A nanobody against a Dyella DesA/ISL3 alpha bundle tail domain-containing protein

A helical methionine lies at the heart of this site, where the starting nanobody touches both its side chain and its backbone. It belongs to a DesA/ISL3 alpha bundle tail domain-containing protein from Dyella sp., and the sequence shown may be just one domain. Every structure and binding outcome here comes from computation, with no experimental data behind it.

Target: RERMQAVLAKRPALKTVCEFRNRLAELMEQRGADQALKGLQQWIVEAEQSGIRALQEFAQRLKGYSVASSV

Starting nanobody: QVQLVESGGGLAKPGGSLRLSCVATGTISSILRMGWYRQAPGKDRELVAEINLLGKINYADSVKGRFTISRDDAKNAVYLQMSDLKSEDTAVYYCNILLVSGGRPLISIDDYWGQGTRVTVSS

Co-folded model of the target and the binder:
Amino acid sequence: RERMQAVLAKRPALKTVCEFRNRLAELMEQRGADQALKGLQQWIVEAEQSGIRALQEFAQRLKGYSVASSV
Amino acid sequence: QVQLVESGGGLAKPGGSLRLSCVATGTISSILRMGWYRQAPGKDRELVAEINLLGKINYADSVKGRFTISRDDAKNAVYLQMSDLKSEDTAVYYCNILLVSGGRPLISIDDYWGQGTRVTVSS
């Protein structure tokens, strides 16, 4: 029961991370800096509010904050 | 604040190889995209190869299979290995880096270009 619920919780978070990554990839294909900027700002806000640590940490790295991880 | 140092250009014969290097120095935060553009006399500047922060690589059709882009994150460097060079590859090659900066409260995106390195392919 607890193992099954843990699996289901992992699947929604994994789907969410994939959706964020796909959106970021689309933003990276844009050539207009103004168009990409607004999308990236919104992406960062949503990542920070996602409740998912990996997305929150990635958003902080994009903003130039110090995070203990290599890139 | 960010300086790009390009190297590796020069003269090559058809079928030959050159390796372009671009090292970014200064205050480097998040690199969204880095790559190489080129401009031949009388032509518009065109994308040659780029790699984004997610690792996706794009090549111009004219260089696919002959050129390889790579990066060294420890050095903030991007390289273009050019093989099987053709006279059509003659151009000035420019390094381009797109950075995220700011982030308190809002981010910005800053575009940096090298001064260019000339590649000449002739018999």

Numbering is sequential along each chain and follows no antibody scheme. At the start, binder Leu32, Arg33 and Asn52 surround that methionine, Met28. Binder Glu50 and Lys56 form salt bridges with target Arg31 and Glu29, respectively, while CDR3 covers the helix bearing target Leu37. Each variant is built on the current lead, initially this design.

Relative to the current lead, N52T strengthens the predicted association. In CDR2, threonine rests against target Met28 as asparagine did, and its methyl group may suit that nonpolar neighbour better. Binder Leu54 also reaches Met28 and Ser30 gains a hydrogen bond to the target's Leu62 backbone, though Ile107 gives up some contact. N52T is carried forward.

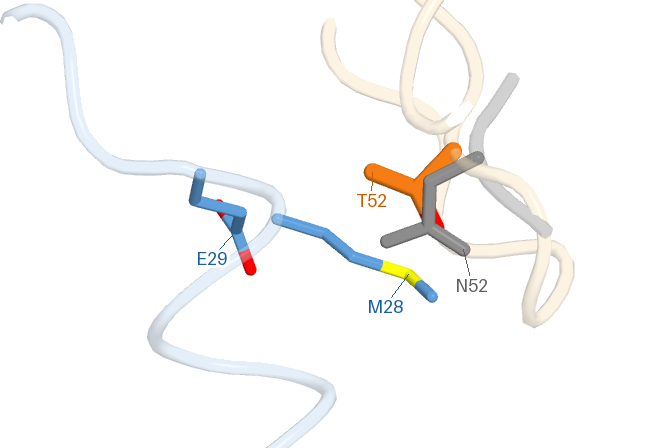
N52T, with the old side chain gray, the new one orange, and target Met28 and Glu29 blue. The close-ups each come from a single predicted structure, whose polar contacts are dashed; some don't hold up in repeat predictions, and the text doesn't count them.

The I107T variant is expected to bind more weakly than the current lead. Ile107 in CDR3 lies against target Leu37, Leu40, Gln41 and Lys63, and with threonine the binder cannot be placed reliably. A smaller, more polar side chain probably serves this largely hydrophobic patch poorly.

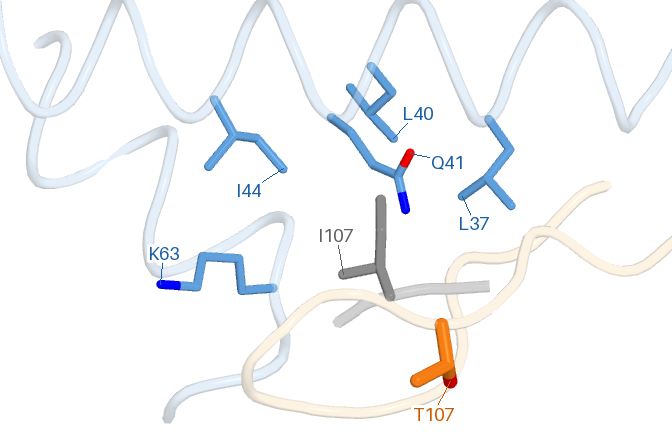
I107T beside target Leu37, Leu40, Gln41, Ile44 and Lys63.

With L98I, the modelled binder underperforms the current lead. Leu98 in CDR3 only grazes target Met28, Gln30 and Ala33, and isoleucine keeps no consistent contact. Despite gains elsewhere, binder Leu54 leaves target Met28 and Ile109 leaves target Leu40. Branching nearer the backbone may shorten the residue's reach and disturb its neighbours.

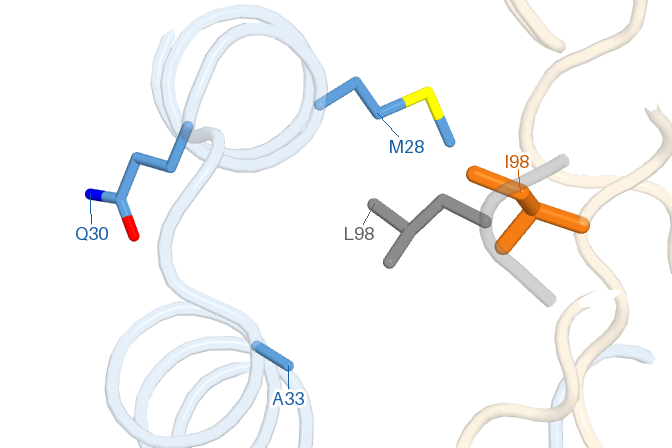
L98I beside target Met28, Gln30 and Ala33.

In a word, the prediction for G103K is worse. The backbone of Gly103 in CDR3 hydrogen-bonds to target Tyr65, whereas lysine finds no lasting partner, and binder Ser30 loses its bond to target Leu62. The loop may need a conformation that glycine adopts more easily.

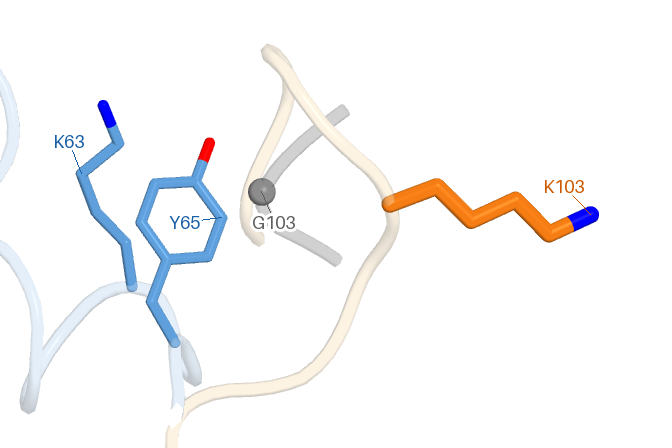
G103K beside target Lys63 and Tyr65.

Put simply, L53F is predicted to make the binder stick far less tightly. Leu53 in CDR2 sits against target Met28, and the phenylalanine version has no dependable binding geometry. Both residues are hydrophobic, so the likely difficulty is the size and rigidity of the ring.

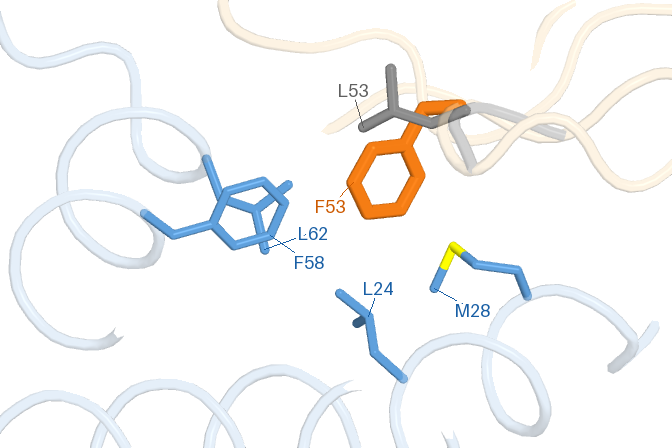
L53F among target Leu24, Met28, Phe58 and Leu62.

If we introduce S108I, we expect looser binding. Ser108 in CDR3 just brushes target Leu37. Isoleucine makes no stable contact, and binder Asn58 loses a hydrogen bond to target Glu29. The added hydrophobic surface apparently finds nothing to cover.

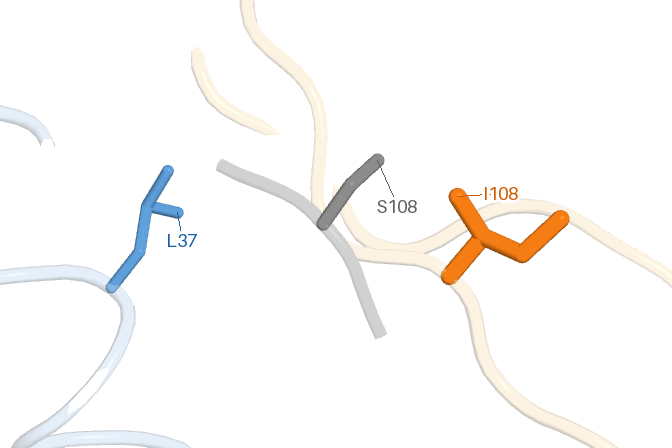
S108I beside target Leu37.

Compared with the current lead, I109V strengthens the computed association. Ile109 in CDR3 touches target Ala33, Ala36, Leu37 and Leu40, and valine keeps only Ala33 and Leu37. However, binder Leu98 now settles against Ala33, and Ser29 hydrogen-bonds to the target's Lys63 backbone. The shorter side chain may let the binder seat more closely. I109V joins N52T in the lead.

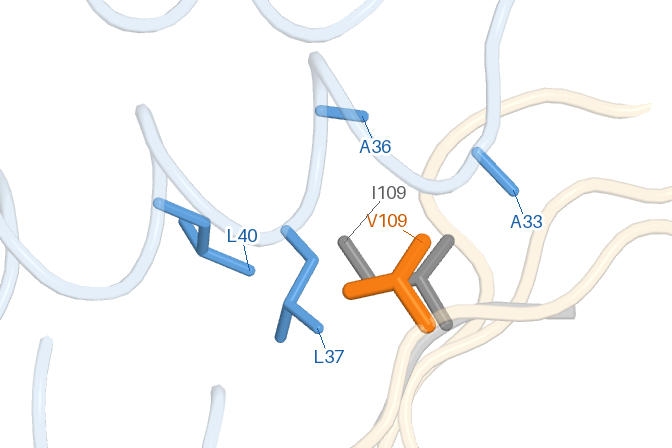
I109V beside target Ala33, Ala36, Leu37 and Leu40.

The V109Y variant is predicted to bind much more weakly than the current lead. Valine fits against target Ala33 and Leu37, while tyrosine yields no trustworthy complex. Together with the isoleucine comparison, this suggests a tight space suited to a small aliphatic residue.

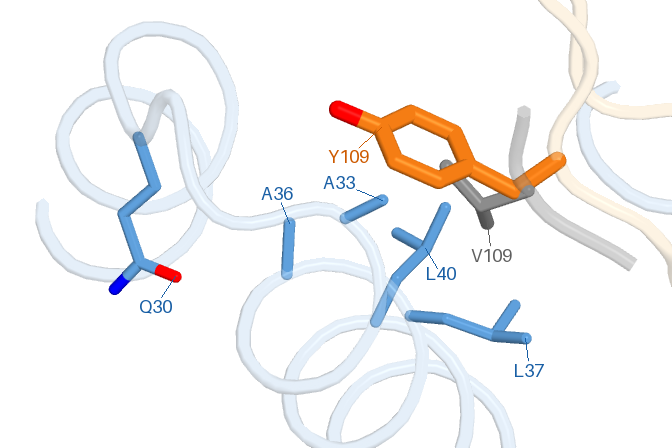
V109Y beside target Gln30, Ala33, Ala36, Leu37 and Leu40.

With S29R/L54Y, the modelled binder falls far short of the current lead. Ser29 in CDR1 engages target Lys63, while Leu54 in CDR2 covers target Leu24, Ala25 and Met28 and bonds through its backbone to Arg21. The substituted binder has no reliable placement. Either larger residue could crowd the interface, and their effects cannot be separated.

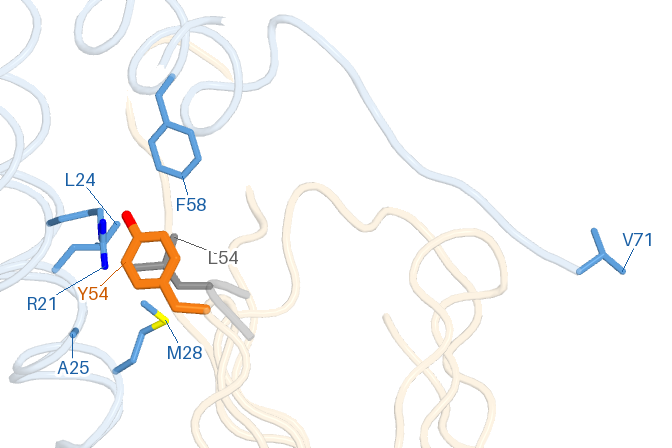
L54Y among target Arg21, Leu24, Ala25 and Met28.

Summed up briefly, the forecast for T52M is much worse. Threonine's contact with target Met28 gives way to an uncertain binding arrangement. Since asparagine is accommodated and threonine preferred, this CDR2 position probably lacks room for a long side chain, even a nonpolar one.

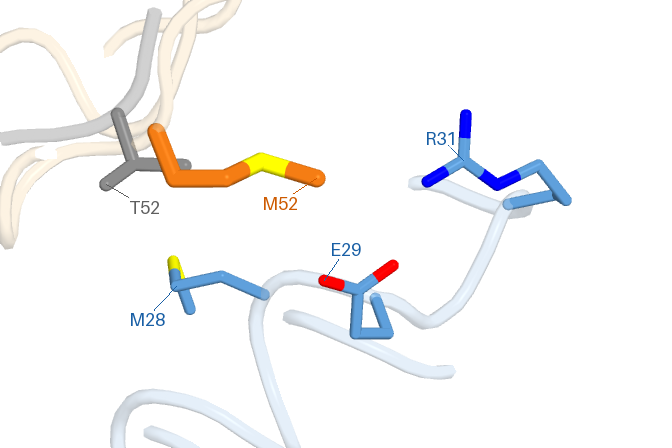
T52M beside target Met28, Glu29 and Arg31.

In plain terms, E50Y is expected to leave the binder sticking about as before. Glu50 in CDR2 forms a salt bridge with target Arg31 but sits near the like-charged Glu29. Tyrosine instead leans on Glu29 and hydrogen-bonds to it, while binder Asn58 loses its own bond there. Reduced repulsion and the new contact plausibly offset the losses. The lead keeps Glu50.

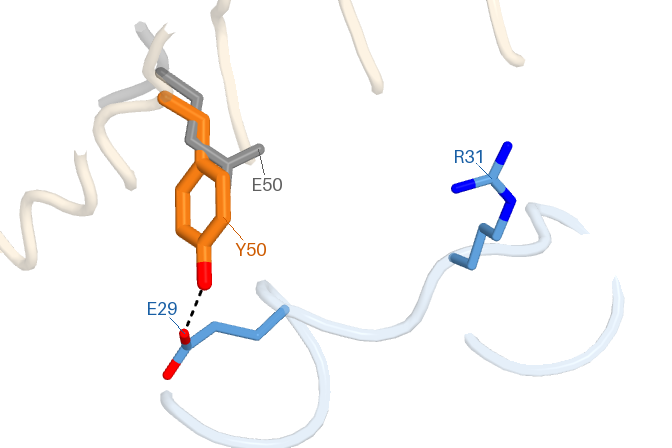
E50Y beside target Glu29 and Arg31.

Introducing G102D gives much looser predicted binding. Glycine and aspartate both merely skim target Lys63, with no salt bridge forming, and binder Arg104 loses contact with target Tyr65. These small changes do not explain so large a drop, though this stretch of CDR3 may depend on glycine's flexibility.

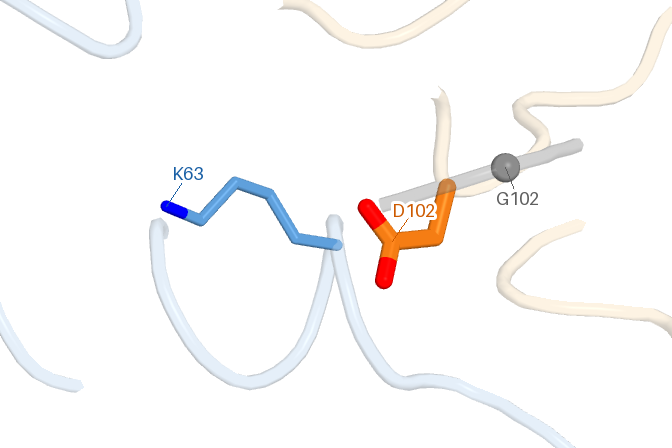
G102D beside target Lys63.

Relative to the current lead, L54I greatly weakens the modelled association. Isoleucine retains target Ala25 and Met28 but loses Leu24 and the backbone hydrogen bond to Arg21. Binder Arg104 again parts from target Tyr65. Leucine and isoleucine are isomers, so shape seems to matter here as well as hydrophobicity.

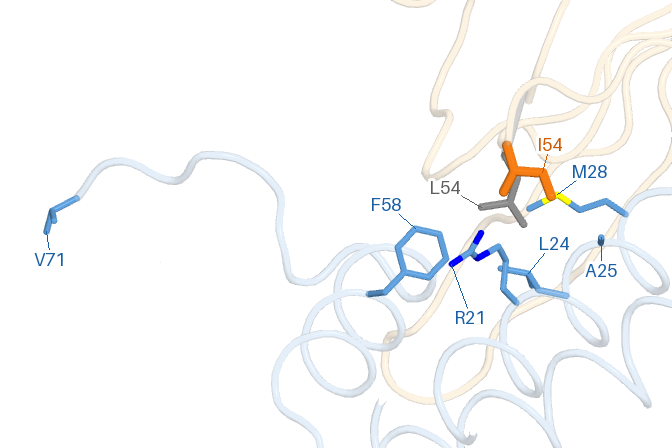
L54I among target Arg21, Leu24, Ala25 and Met28.

The N58P/G103R variant is expected to show far weaker binding than the current lead. Asn58 in CDR2 hydrogen-bonds to target Glu29, and Gly103 lightly touches target Lys63 and Tyr65. With both replaced, no convincing complex emerges. Each substitution restricts the backbone, and proline also removes a hydrogen-bonding side chain, so either could be responsible.

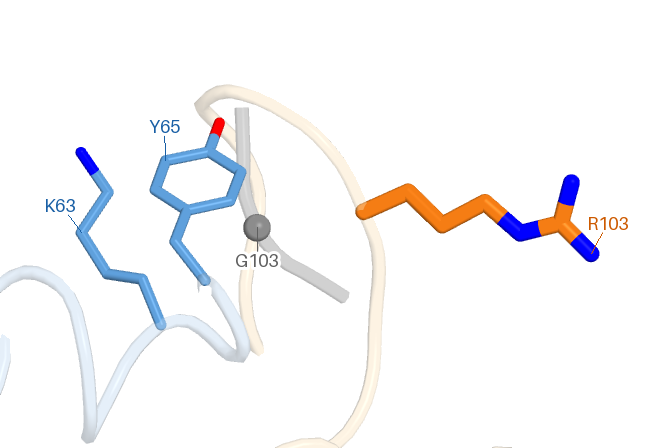
G103R beside target Lys63 and Tyr65.

Carrying S29T/L54G, the binder is predicted to underperform the current lead by a wide margin. Its position on the target becomes uncertain. Glycine removes the side chain that covers target Leu24, Ala25 and Met28, a plausible cause, but threonine could also disturb the hydrogen bond from Ser29 to target Lys63.

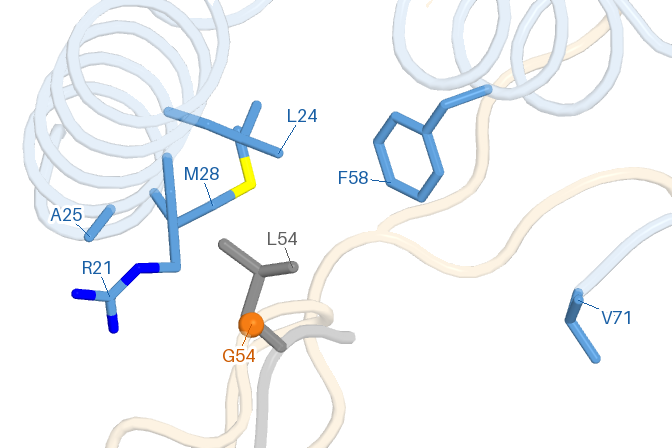
L54G among target Arg21, Leu24, Ala25 and Met28.

In short, the computed verdict on S30F/R33I is far worse. Both original CDR1 residues hydrogen-bond to the target backbone, Ser30 at Leu62 and Arg33 at Met28 and Gln30. Neither new side chain can make such bonds, and the binder finds no well-defined position. The share owed to each substitution is unknown.

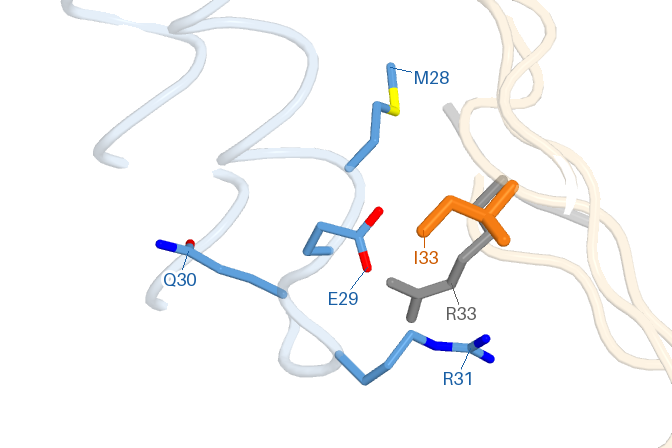
R33I beside target Met28, Glu29, Gln30 and Arg31.

Put simply, S30V/L98F is predicted to make the binder stick more tightly. Val30 gives up serine's hydrogen bond but extends its contact from target Leu62 to Phe58 and Arg61, while binder Ser29 moves its bond from the target's Lys63 backbone to that of Leu62. Phe98 reaches target Ala36 as well as Ala33. In CDR2, Leu53 gains target Phe58 and Leu54 loses target Leu24. Broader nonpolar contact may explain the improvement, though neither substitution can be credited alone. Both enter the lead.

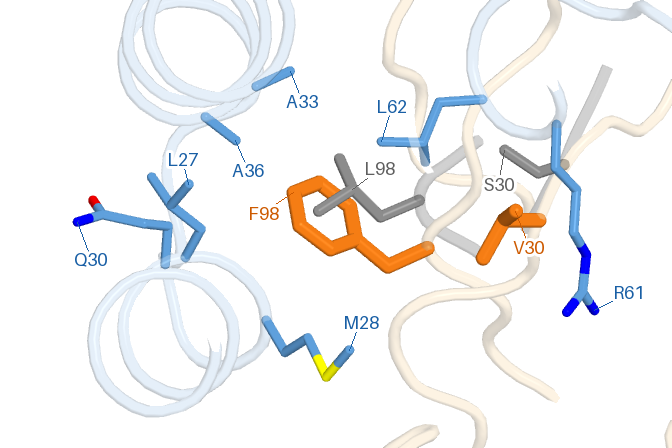
S30V/L98F with target Met28, Ala33, Ala36, Arg61 and Leu62.

If we introduce S29R/L32I, the prediction is looser binding. In CDR1, Arg29 bonds to the target backbone at both Leu62 and Lys63 and touches Gly64, while Ile32 meets target Met28 as leucine did. Elsewhere, binder Val30 leaves target Phe58, Lys56 no longer rests on target Glu29, and Arg104 loses a backbone bond to target Lys63. Those losses may outweigh the local gain, and the pair is dropped.

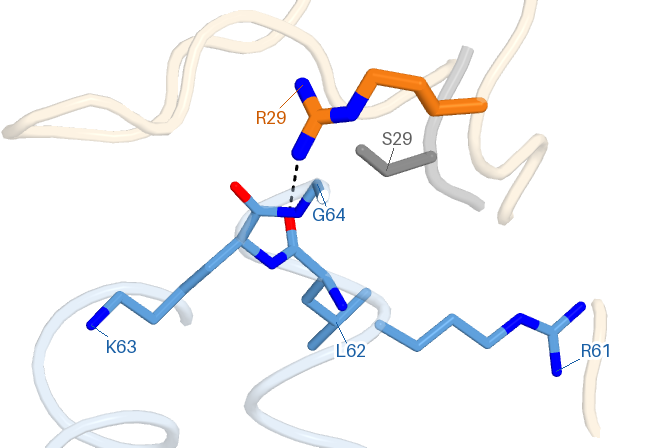
S29R beside target Arg61, Leu62, Lys63 and Gly64.

The best design overall is N52T/I109V with S30V/L98F. It is predicted to bind far better than the starting nanobody, and its interface is modelled with confidence.

Final nanobody: QVQLVESGGGLAKPGGSLRLSCVATGTISVILRMGWYRQAPGKDRELVAEITLLGKINYADSVKGRFTISRDDAKNAVYLQMSDLKSEDTAVYYCNIFLVSGGRPLISVDDYWGQGTRVTVSS

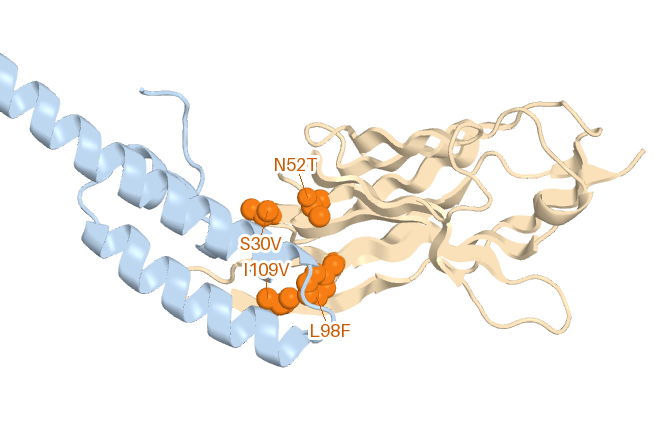
The final complex, with the target pale blue, the binder pale orange and the side chains that differ from the start as orange spheres.

The predictions favor a binder that fits nonpolar side chains closely around target Met28, using Leu32, a compact Thr52, Leu53 and Leu54. Along the target helix from Ala33 to Ile44, they favor a hydrophobic Ile107 and a small Val109. Binder Val30, against target Phe58 and Leu62, and Phe98, over target Ala33 and Ala36, are supported as a pair. Polar contacts border these patches: binder Ser29, Arg33 and Arg104 bond to the target backbone, Lys56 pairs with target Glu29, and position 50 accepts glutamate or tyrosine.

The predictions argue against extra bulk at binder positions 52, 53 and 109, a small polar residue at 107, and isoleucine at 54, 98 or 108. They also favor keeping the CDR3 glycines at 102 and 103 over charged replacements. Added hydrophobicity appears to help only where its shape matches the space the target offers.